Client: This site on a Gemmatimonadota shikimate kinase mixes oily patches with charged side chains, so a nanobody must cover the former without stranding the latter away from water.

The target is: MGGVPCSGKLGRIRRRVTGERVSGPTGSPIVLVGLMAAGKTTVGRILAAGCGLPFIDLDHEIELESGMSATELFACKGESAFRDLEASVSLDLAPRSDVVVAVGGGWMDNSTARQAWPEARIVWLAVSPAVAALRIGSQTASRPLLEGVDAQPVLERLLALRLPAYAEAAYTVDTDLLGAEKTAAEIARLLGLRFSS

The starting nanobody is: EVQLLESGGGLVQPGGSLRLSCAASGRLSNPDLMAWFRQAPGKERELVSEINMHGNKSYADSVKGRFTISRDNSKNTLYLQMNSLKPEDTAVYYCNAVTRLGNVLFEYWGQGTLVTVSS

Predicted complex (target, then binder):
């Protein structure tokens, strides 16, 4: 019954204080990377809860910092503003350790953002473009024009762009056939963490 | 609003050259991908050449060695230099741009420019 959390903090209640949490002892962050629709946020929440660690969704932090959704930020200030915020939010969070972070699909290619956690344990949640397209297809609203809303060919091109960066991750979990709970458990196993759900 | 505006198409004899241009509006400053596609009448659109945000380029086998993709970041303009044109290159050529910001995928297409290779 007493599984120990990843940092030895199993059983600590998720704190209700908004904002900063005191960093625990030493421990590098666990950073989940991968193509959109790989399940990074859902898996990250489950992994963090099972290991007794805080969870951060970097794209959500960008939204909080800017006061805008990604769509609004692009429309108002353009793509480079998003990338700059991605870098600055990553650097602002750099003092934190013992955390699970889900990052956006382009984060691995943002070298300034990556410098935030040089010792990060990076886990690539691999998803095939076909499976990712099916997952995205259930979330159709408000996209700029996609012909026929078939995302698979675009995802194949994006994966080819990002594959060299994702392949730098020390750990990979193929998510095509796993649910979020099994994926989180596999990450914990690969990282040698105690995990309870 | 993002717009991609192609130009440079026209009629050229076999063996000739054309240079296509695609001007992107200011909100797209460094998209993840920019590309040229082409579509001959009655055929599926096919990828001709692509340049990514890191400057890496790729080409369809049918155009390799004859076509060169390039990008001028100061003008936010994508180019396709087409040399040694063949009748098989006759198509409408489309500019394409892709970027992902947060959980949102953005893809944009130009209206196309016609290239006809014929005597």
């Amino acid at each position: 019954m007493g599984g120990v959390p990843c940092s030895g903090k199993l059983g600590r209640i998720r704190r209700r204080v908004t904002g900063e949490r005191v960093s625990g002892p030493t421990g590098s962050p666990i950073v989940l990377v991968g193509l959109m629709a790989a399940g990074k946020t859902t898996v990250g929440r489950i992994l963090a809860a099972g290991c007794g660690l805080p969870f951060i969704d970097l794209d959500h932090e960008i939204e909080l910092e800017s006061g805008m959704s990604a769509t609004e930020l692009f429309a108002c200030k353009g793509e480079s503003a998003f990338r700059d915020l991605e870098a600055s939010v990553s650097l602002d969070l750099a003092p934190r350790s013992d955390v699970v972070v889900a990052v956006g699909g382009g984060w691995m290619d943002n070298s300034t953002a990556r410098q935030a956690w040089p010792e990060a344990r990076i886990v690539w949640l691999a998803v095939s473009p076909a499976v990712a397209a099916l997952r995205i297809g259930s979330q159709t609203a408000s996209r700029p024009l996609l012909e026929g809303v078939d995302a698979q060919p675009v995802l194949e091109r994006l994966l080819a762009l990002r594959l060299p960066a994702y392949a730098e991750a020390a750990y990979t979990v193929d998510t095509d056939l796993l649910g979020a709970e099994k994926t989180a458990a596999e990450i914990a196993r690969l990282l040698g963490l105690r995990f309870s759900s | 609003e993002v717009q991609l505006l192609e130009s440079g198409g026209g009629l050229v004899q076999p063996g000739g050259s054309l240079r296509l241009s695609c001007a992107a509006s200011g909100r797209l400053s460094n998209p993840d991908l920019m590309a040229w596609f082409r579509q001959a009448p009655g055929k599926e659109r096919e990828l001709v050449s692509e340049i990514n945000m890191h400057g890496n380029k790729s080409y369809a086998d049918s155009v390799k060695g004859r076509f060169t993709i390039s990008r001028d970041n100061s003008k936010n303009t994508l180019y396709l230099q087409m040399n040694s044109l063949k009748p098989e290159d006759t198509a409408v050529y489309y500019c394409n741009a892709v970027t992902r910001l947060g959980n949102v995928l953005f893809e944009y297409w130009g209206q196309g420019t016609l290239v006809t290779v014929s005597s």

Consultant: Every structure and change in binding here is computed, not measured. Numbering runs sequentially along each chain, not by an antibody scheme, and all substitutions are in the binder.

Client: Take tryptophan in place of Leu101, which rests on target Phe74, Glu79 and Phe82 from CDR3. Is this variant expected to bind less well than the starting design?

Consultant: Yes, weaker binding is predicted. Tryptophan trades target Phe82 for Gly78, and binder Tyr108 leaves target Phe74. The bulky ring probably fits less well than leucine.

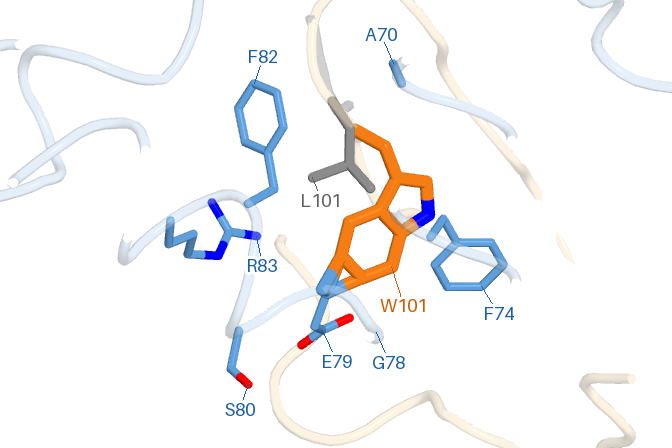
Tryptophan (orange) in place of Leu101 (gray), with target Phe74, Gly78, Glu79 and Phe82 (blue). Throughout, dashed lines are the polar contacts of just the one model drawn; some don't hold up in repeat predictions, and the text doesn't count them.

Client: CDR1's Leu33 lies against target Arg157, Leu158 and Leu161, while CDR3's Gly102 grazes target Asp59 and Phe82. With phenylalanine and alanine in their respective places, does the variant hold on more tightly?

Consultant: Seemingly not; its predicted grip loosens greatly. No reliable bound arrangement emerges to show which substitution is responsible.

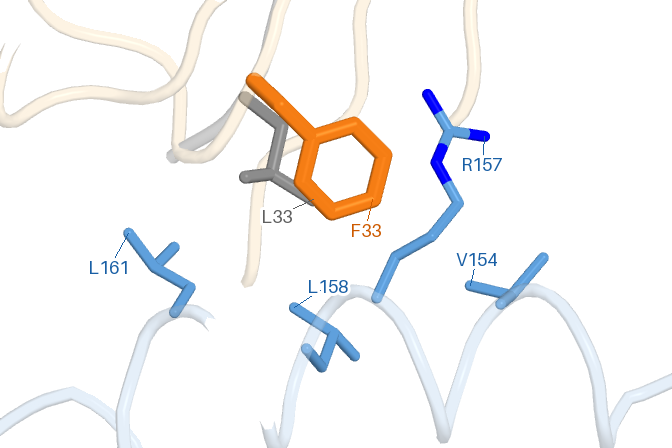
Phenylalanine in place of Leu33, with target Val154, Arg157, Leu158 and Leu161.

Client: Would you expect phenylalanine in place of Leu33 alone, on that same patch, to loosen the hold?

Consultant: Yes, it is expected to loosen, though less drastically. The ring misses target Leu161, and binder Glu107 loses its salt bridge to target Arg157. Leucine apparently suits this helix better, and Ala102 probably added harm in the pair.

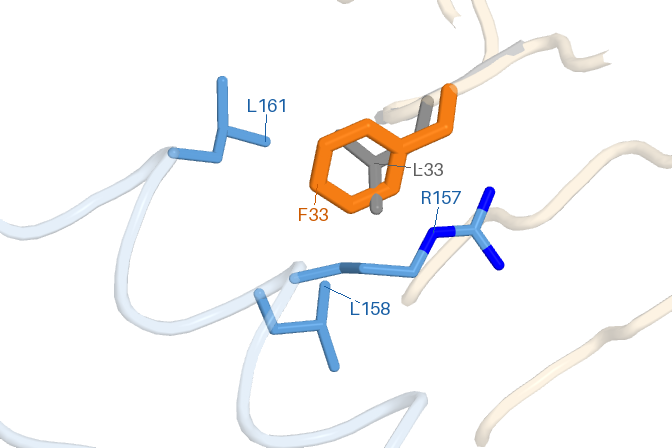
Phenylalanine in place of Leu33, with target Arg157, Leu158 and Leu161.

Client: CDR1's Arg27 hydrogen-bonds to the target backbone at Ala75 and Glu79, and CDR3's Phe106 touches target Phe74. Is my colleague right that isoleucine in place of Arg27, with tryptophan in place of Phe106, binds more poorly?

Consultant: Yes, far more poorly by prediction, with no dependable complex. A lost side-chain hydrogen bond or crowding at target Phe74 could be responsible.

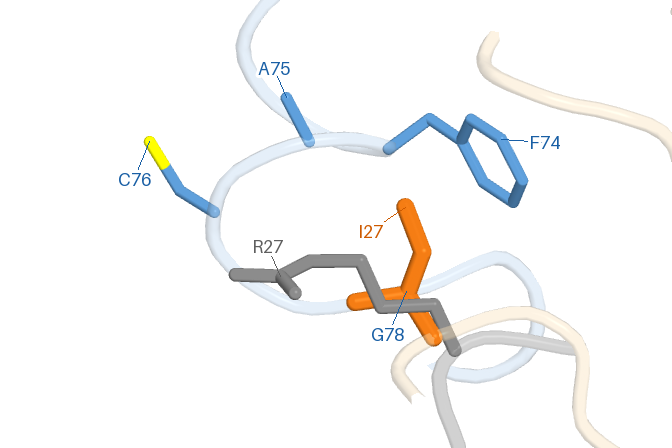
Isoleucine in place of Arg27, overlaid on the earlier pose, with target Phe74, Ala75 and Gly78.

Client: CDR1's Pro31 brushes target Glu79; CDR3's Arg100 meets target Met36 and Gly105, near the similarly charged Lys40. With alanine in place of Pro31 and lysine in place of Arg100, how does the binder compare with the running best?

Consultant: It is predicted to bind far worse, and cannot be placed reliably. Alanine may relax the loop, while lysine keeps the positive charge with shorter reach, but neither is isolated.

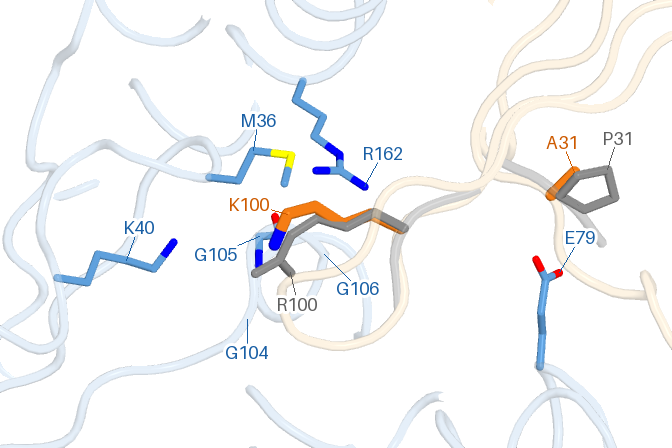
Lysine in place of Arg100 and alanine in place of Pro31, with target Met36, Lys40 and Glu79.

Client: Consider aspartate in place of Gly102, beside target Asp59, and serine in place of CDR3's Tyr108, on target Phe74. If built, would this variant beat the running best?

Consultant: Probably not; it is predicted to fall far short. Without a credible pose, I can only suspect repulsion between the aspartates or lost aromatic packing.

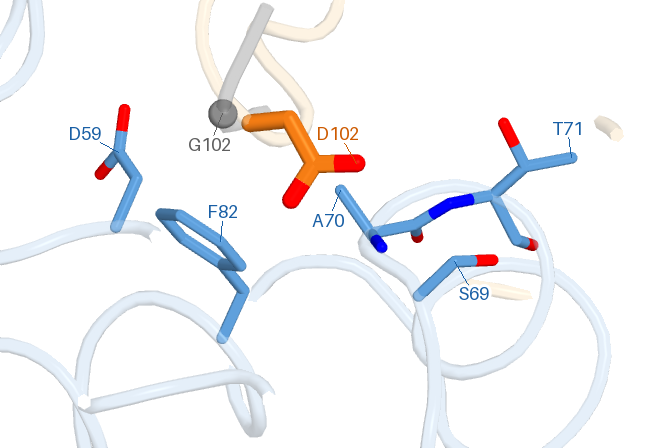
Aspartate in place of Gly102, overlaid on the earlier pose, with target Asp59 and Phe82.

Client: CDR1's Leu28 also leans on target Phe74. Is weaker binding expected with histidine in its place?

Consultant: Yes, much weaker binding is predicted, with no trustworthy complex. As a lone substitution, it suggests that a polar ring serves this hydrophobic contact poorly.

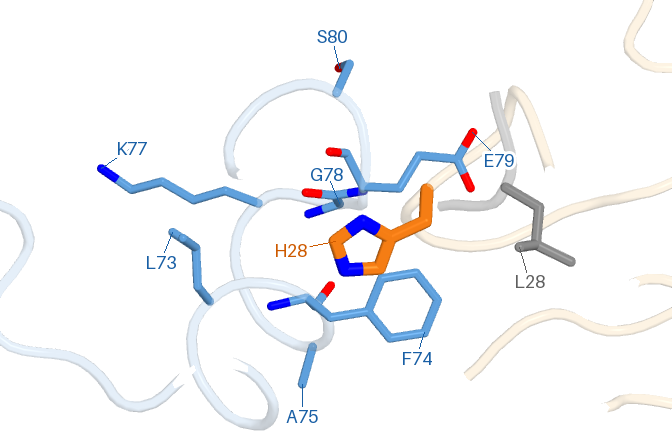
Histidine in place of Leu28, overlaid on the earlier pose, with target Phe74 and Glu79.

Client: CDR3's Leu105 nestles against target Met36, Leu146 and Val154. With glycine in its place, and methionine in place of Tyr108 on target Phe74, does the variant hold on more tightly?

Consultant: Seemingly yes, by prediction, and it becomes the running best. Both new residues make only glancing contact, but hydrogen bonds appear from binder Asn103 to target Lys40 and between the backbones of binder Gly102 and target Gly105. The loop may settle differently, though neither substitution can take sole credit.

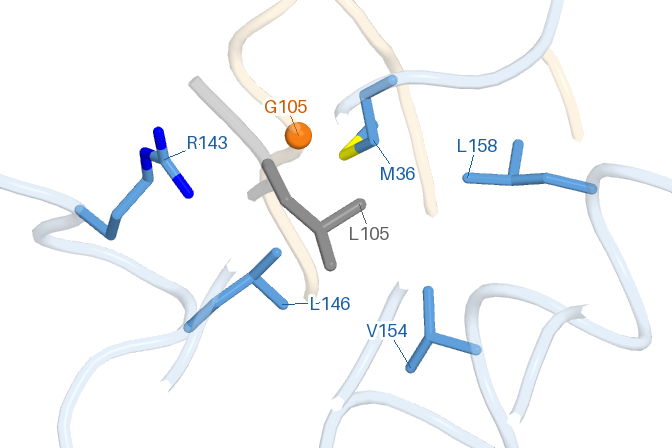
Glycine in place of Leu105, with target Met36, Leu146 and Val154.

Client: Pro31 now skims target Glu79 and Arg83, and Met108 skims target Phe74. Would you expect tyrosine in place of each to loosen the hold?

Consultant: Yes, the modelled hold loosens sharply, leaving no convincing pose. Tyr108 was tolerated at the start, so suspicion leans toward replacing the rigid proline.

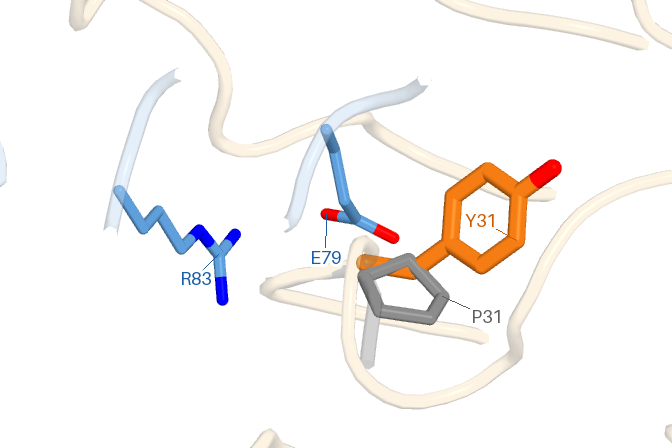
Tyrosine in place of Pro31, overlaid on the earlier pose, with target Glu79 and Arg83.

Client: CDR1's Asp32 forms salt bridges with target Arg83 and Arg162, and binder Gly102 has that backbone bond. My colleague thinks glycine in place of Asp32, with leucine in place of Gly102, binds more poorly. Your opinion?

Consultant: The prediction agrees, by a wide margin, and the complex becomes uncertain. Removing the charge pairing or crowding the CDR3 turn could each explain it.

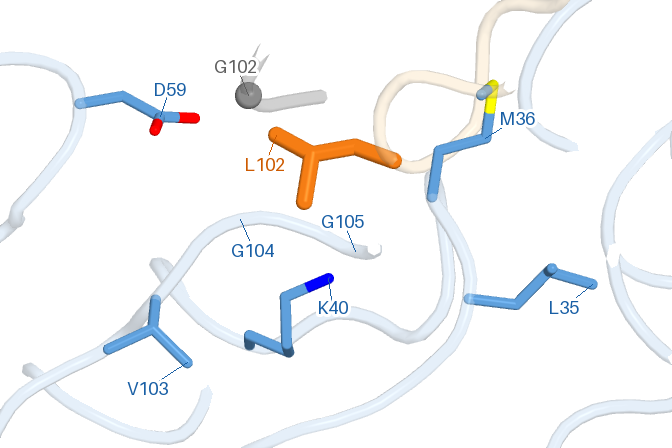
Leucine in place of Gly102, overlaid on the earlier pose, with target Lys40, Asp59 and Gly105.

Client: CDR1's Met34 makes no lasting target contact. With threonine in its place, how does binding compare?

Consultant: It is computed to be better, so Thr34 joins the running best. Threonine makes no lasting contact either, so the contacts do not explain the gain.

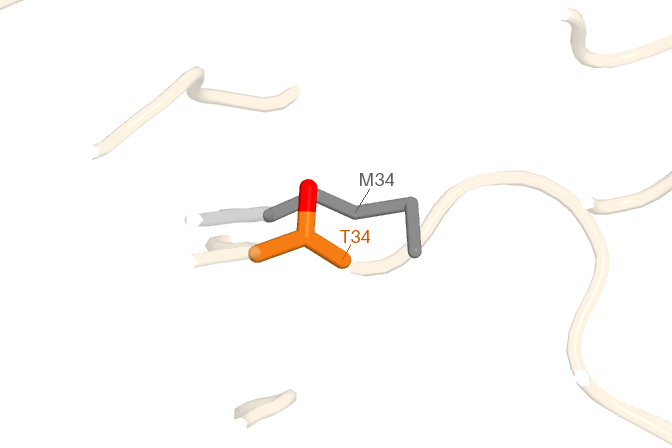
Threonine in place of Met34, with no target residue near enough to draw.

Client: CDR2's His54 hydrogen-bonds to target Asp109; CDR3's Thr99 touches target Phe74 and hydrogen-bonds to Glu79 and Arg83. Would a variant built with arginine in place of His54 and aspartate in place of Thr99 beat the running best?

Consultant: Probably not; predicted binding falls far short, without a reliable pose. Aspartate might repel target Glu79, or arginine might be too long.

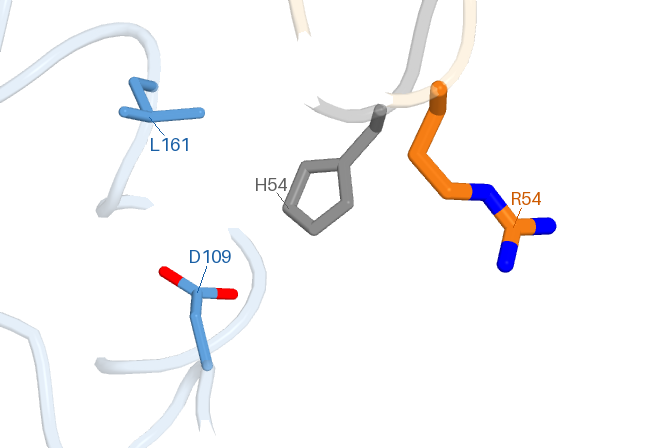
Arginine in place of His54, overlaid on the earlier pose, with target Asp109 and Leu161.

Client: Now take valine in place of that same Thr99, and glutamate in place of Arg100, which lies on target Met36 and Leu158 near Lys40. Would weaker binding be expected?

Consultant: No; better binding is predicted, and both carry forward. Val99 rests against target Phe74 and Glu79. Glu100 forms a salt bridge with target Arg162 and hydrogen-bonds to the backbone of target Met36, while its own backbone bonds to target Arg83. An acid plausibly suits these positive surroundings, though valine's share is unknown.

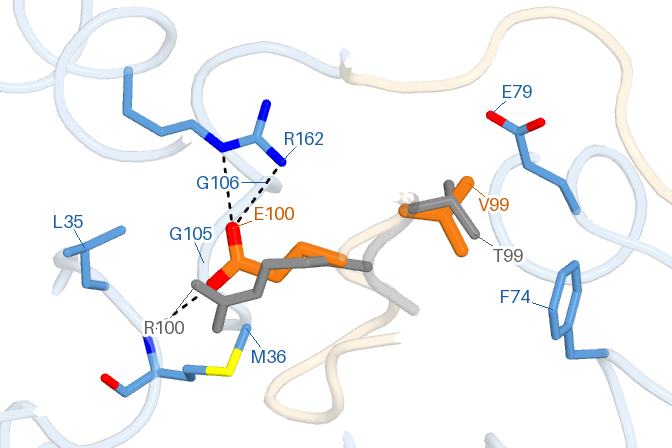
Glutamate in place of Arg100 and valine in place of Thr99, with target Met36, Phe74, Glu79 and Arg162.

Client: Besides its hydrogen bonds, Arg27 now touches target Phe74, Ala75 and Gly78. With tryptophan in its place, does the variant hold on more tightly?

Consultant: Seemingly not; its predicted grip stays similar, so Arg27 stays. Tryptophan lies along target Cys76, Lys77 and Gly78 and keeps the bonds to the target backbone, which may matter more than charge.

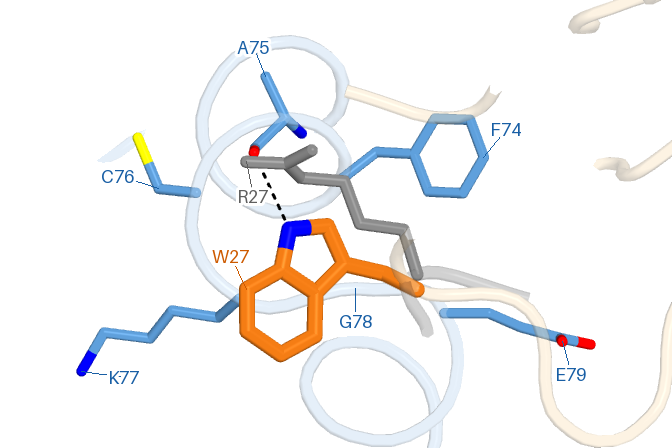
Tryptophan in place of Arg27, with target Ala75, Cys76, Lys77 and Gly78.

Client: CDR2's Ser58 has no stable target contact, while binder Gly105 bonds backbone to backbone with target Pro144 and Leu145. Would you expect threonine in place of Ser58 and leucine in place of Gly105 to loosen the hold?

Consultant: No, the modelled hold is about unchanged, and neither is kept. Leucine regains target Met36, Leu146 and Val154 but gives up those backbone bonds, perhaps an even trade. That cautions against crediting glycine alone for the earlier gain.

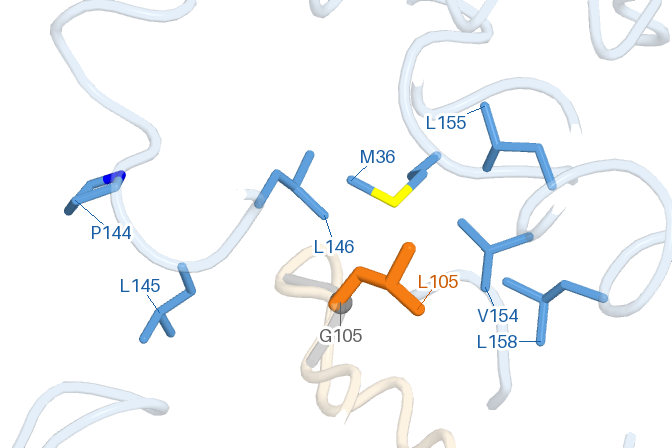
Leucine in place of binder Gly105, with target Met36, Pro144, Leu145, Leu146 and Val154.

Client: CDR1's Ala35 only just reaches target Arg157. Is my colleague right that phenylalanine in its place binds more poorly?

Consultant: Yes, according to the prediction. The ring presses on target Arg157, but binder Phe37 and Asn96 lose that arginine, and binder His54 loses its hydrogen bond to target Asp109. The added bulk seemingly displaces more useful contacts.

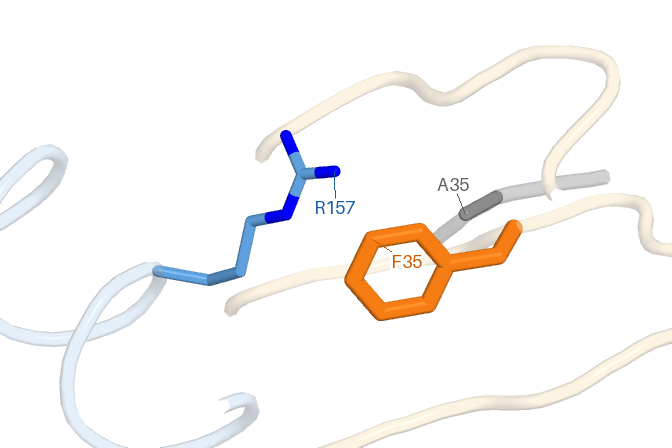
Phenylalanine in place of Ala35, with target Arg157.

Client: Which design comes out best overall?

Consultant: The one carrying Thr34, Val99, Glu100, Gly105 and Met108. It is predicted to bind far better than the start, with a confidently modelled interface.

Its sequence is: EVQLLESGGGLVQPGGSLRLSCAASGRLSNPDLTAWFRQAPGKERELVSEINMHGNKSYADSVKGRFTISRDNSKNTLYLQMNSLKPEDTAVYYCNAVVELGNVGFEMWGQGTLVTVSS

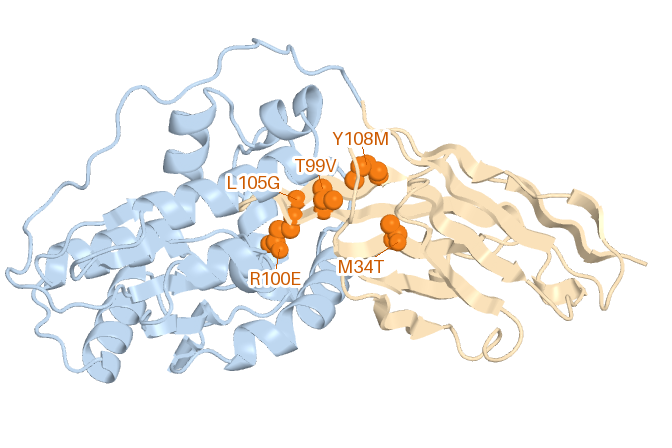
The final complex, with the target pale blue, the binder pale orange and side chains differing from the start as orange spheres.

Client: So what does this target want from a binder?

Consultant: The predictions favor moderately sized hydrophobic side chains: binder Leu28, Val99, Leu101 and Met108 around target Phe74, and binder Leu33 against target Leu158 and Leu161. They favor acids facing the arginines, with binder Asp32 and Glu100 at target Arg83 and Arg162, and binder Glu50 and Glu107, never varied, at target Arg157. Hydrogen bonds from binder position 27, His54 and the CDR3 backbone complete the interface. Binder position 105 appears to accept glycine or leucine, and Thr34 helps for unclear reasons.

They disfavor large aromatic rings at binder positions 33, 35 and 101, and histidine at 28. Keeping binder Pro31 and Gly102 also looks prudent, although that evidence comes from paired substitutions.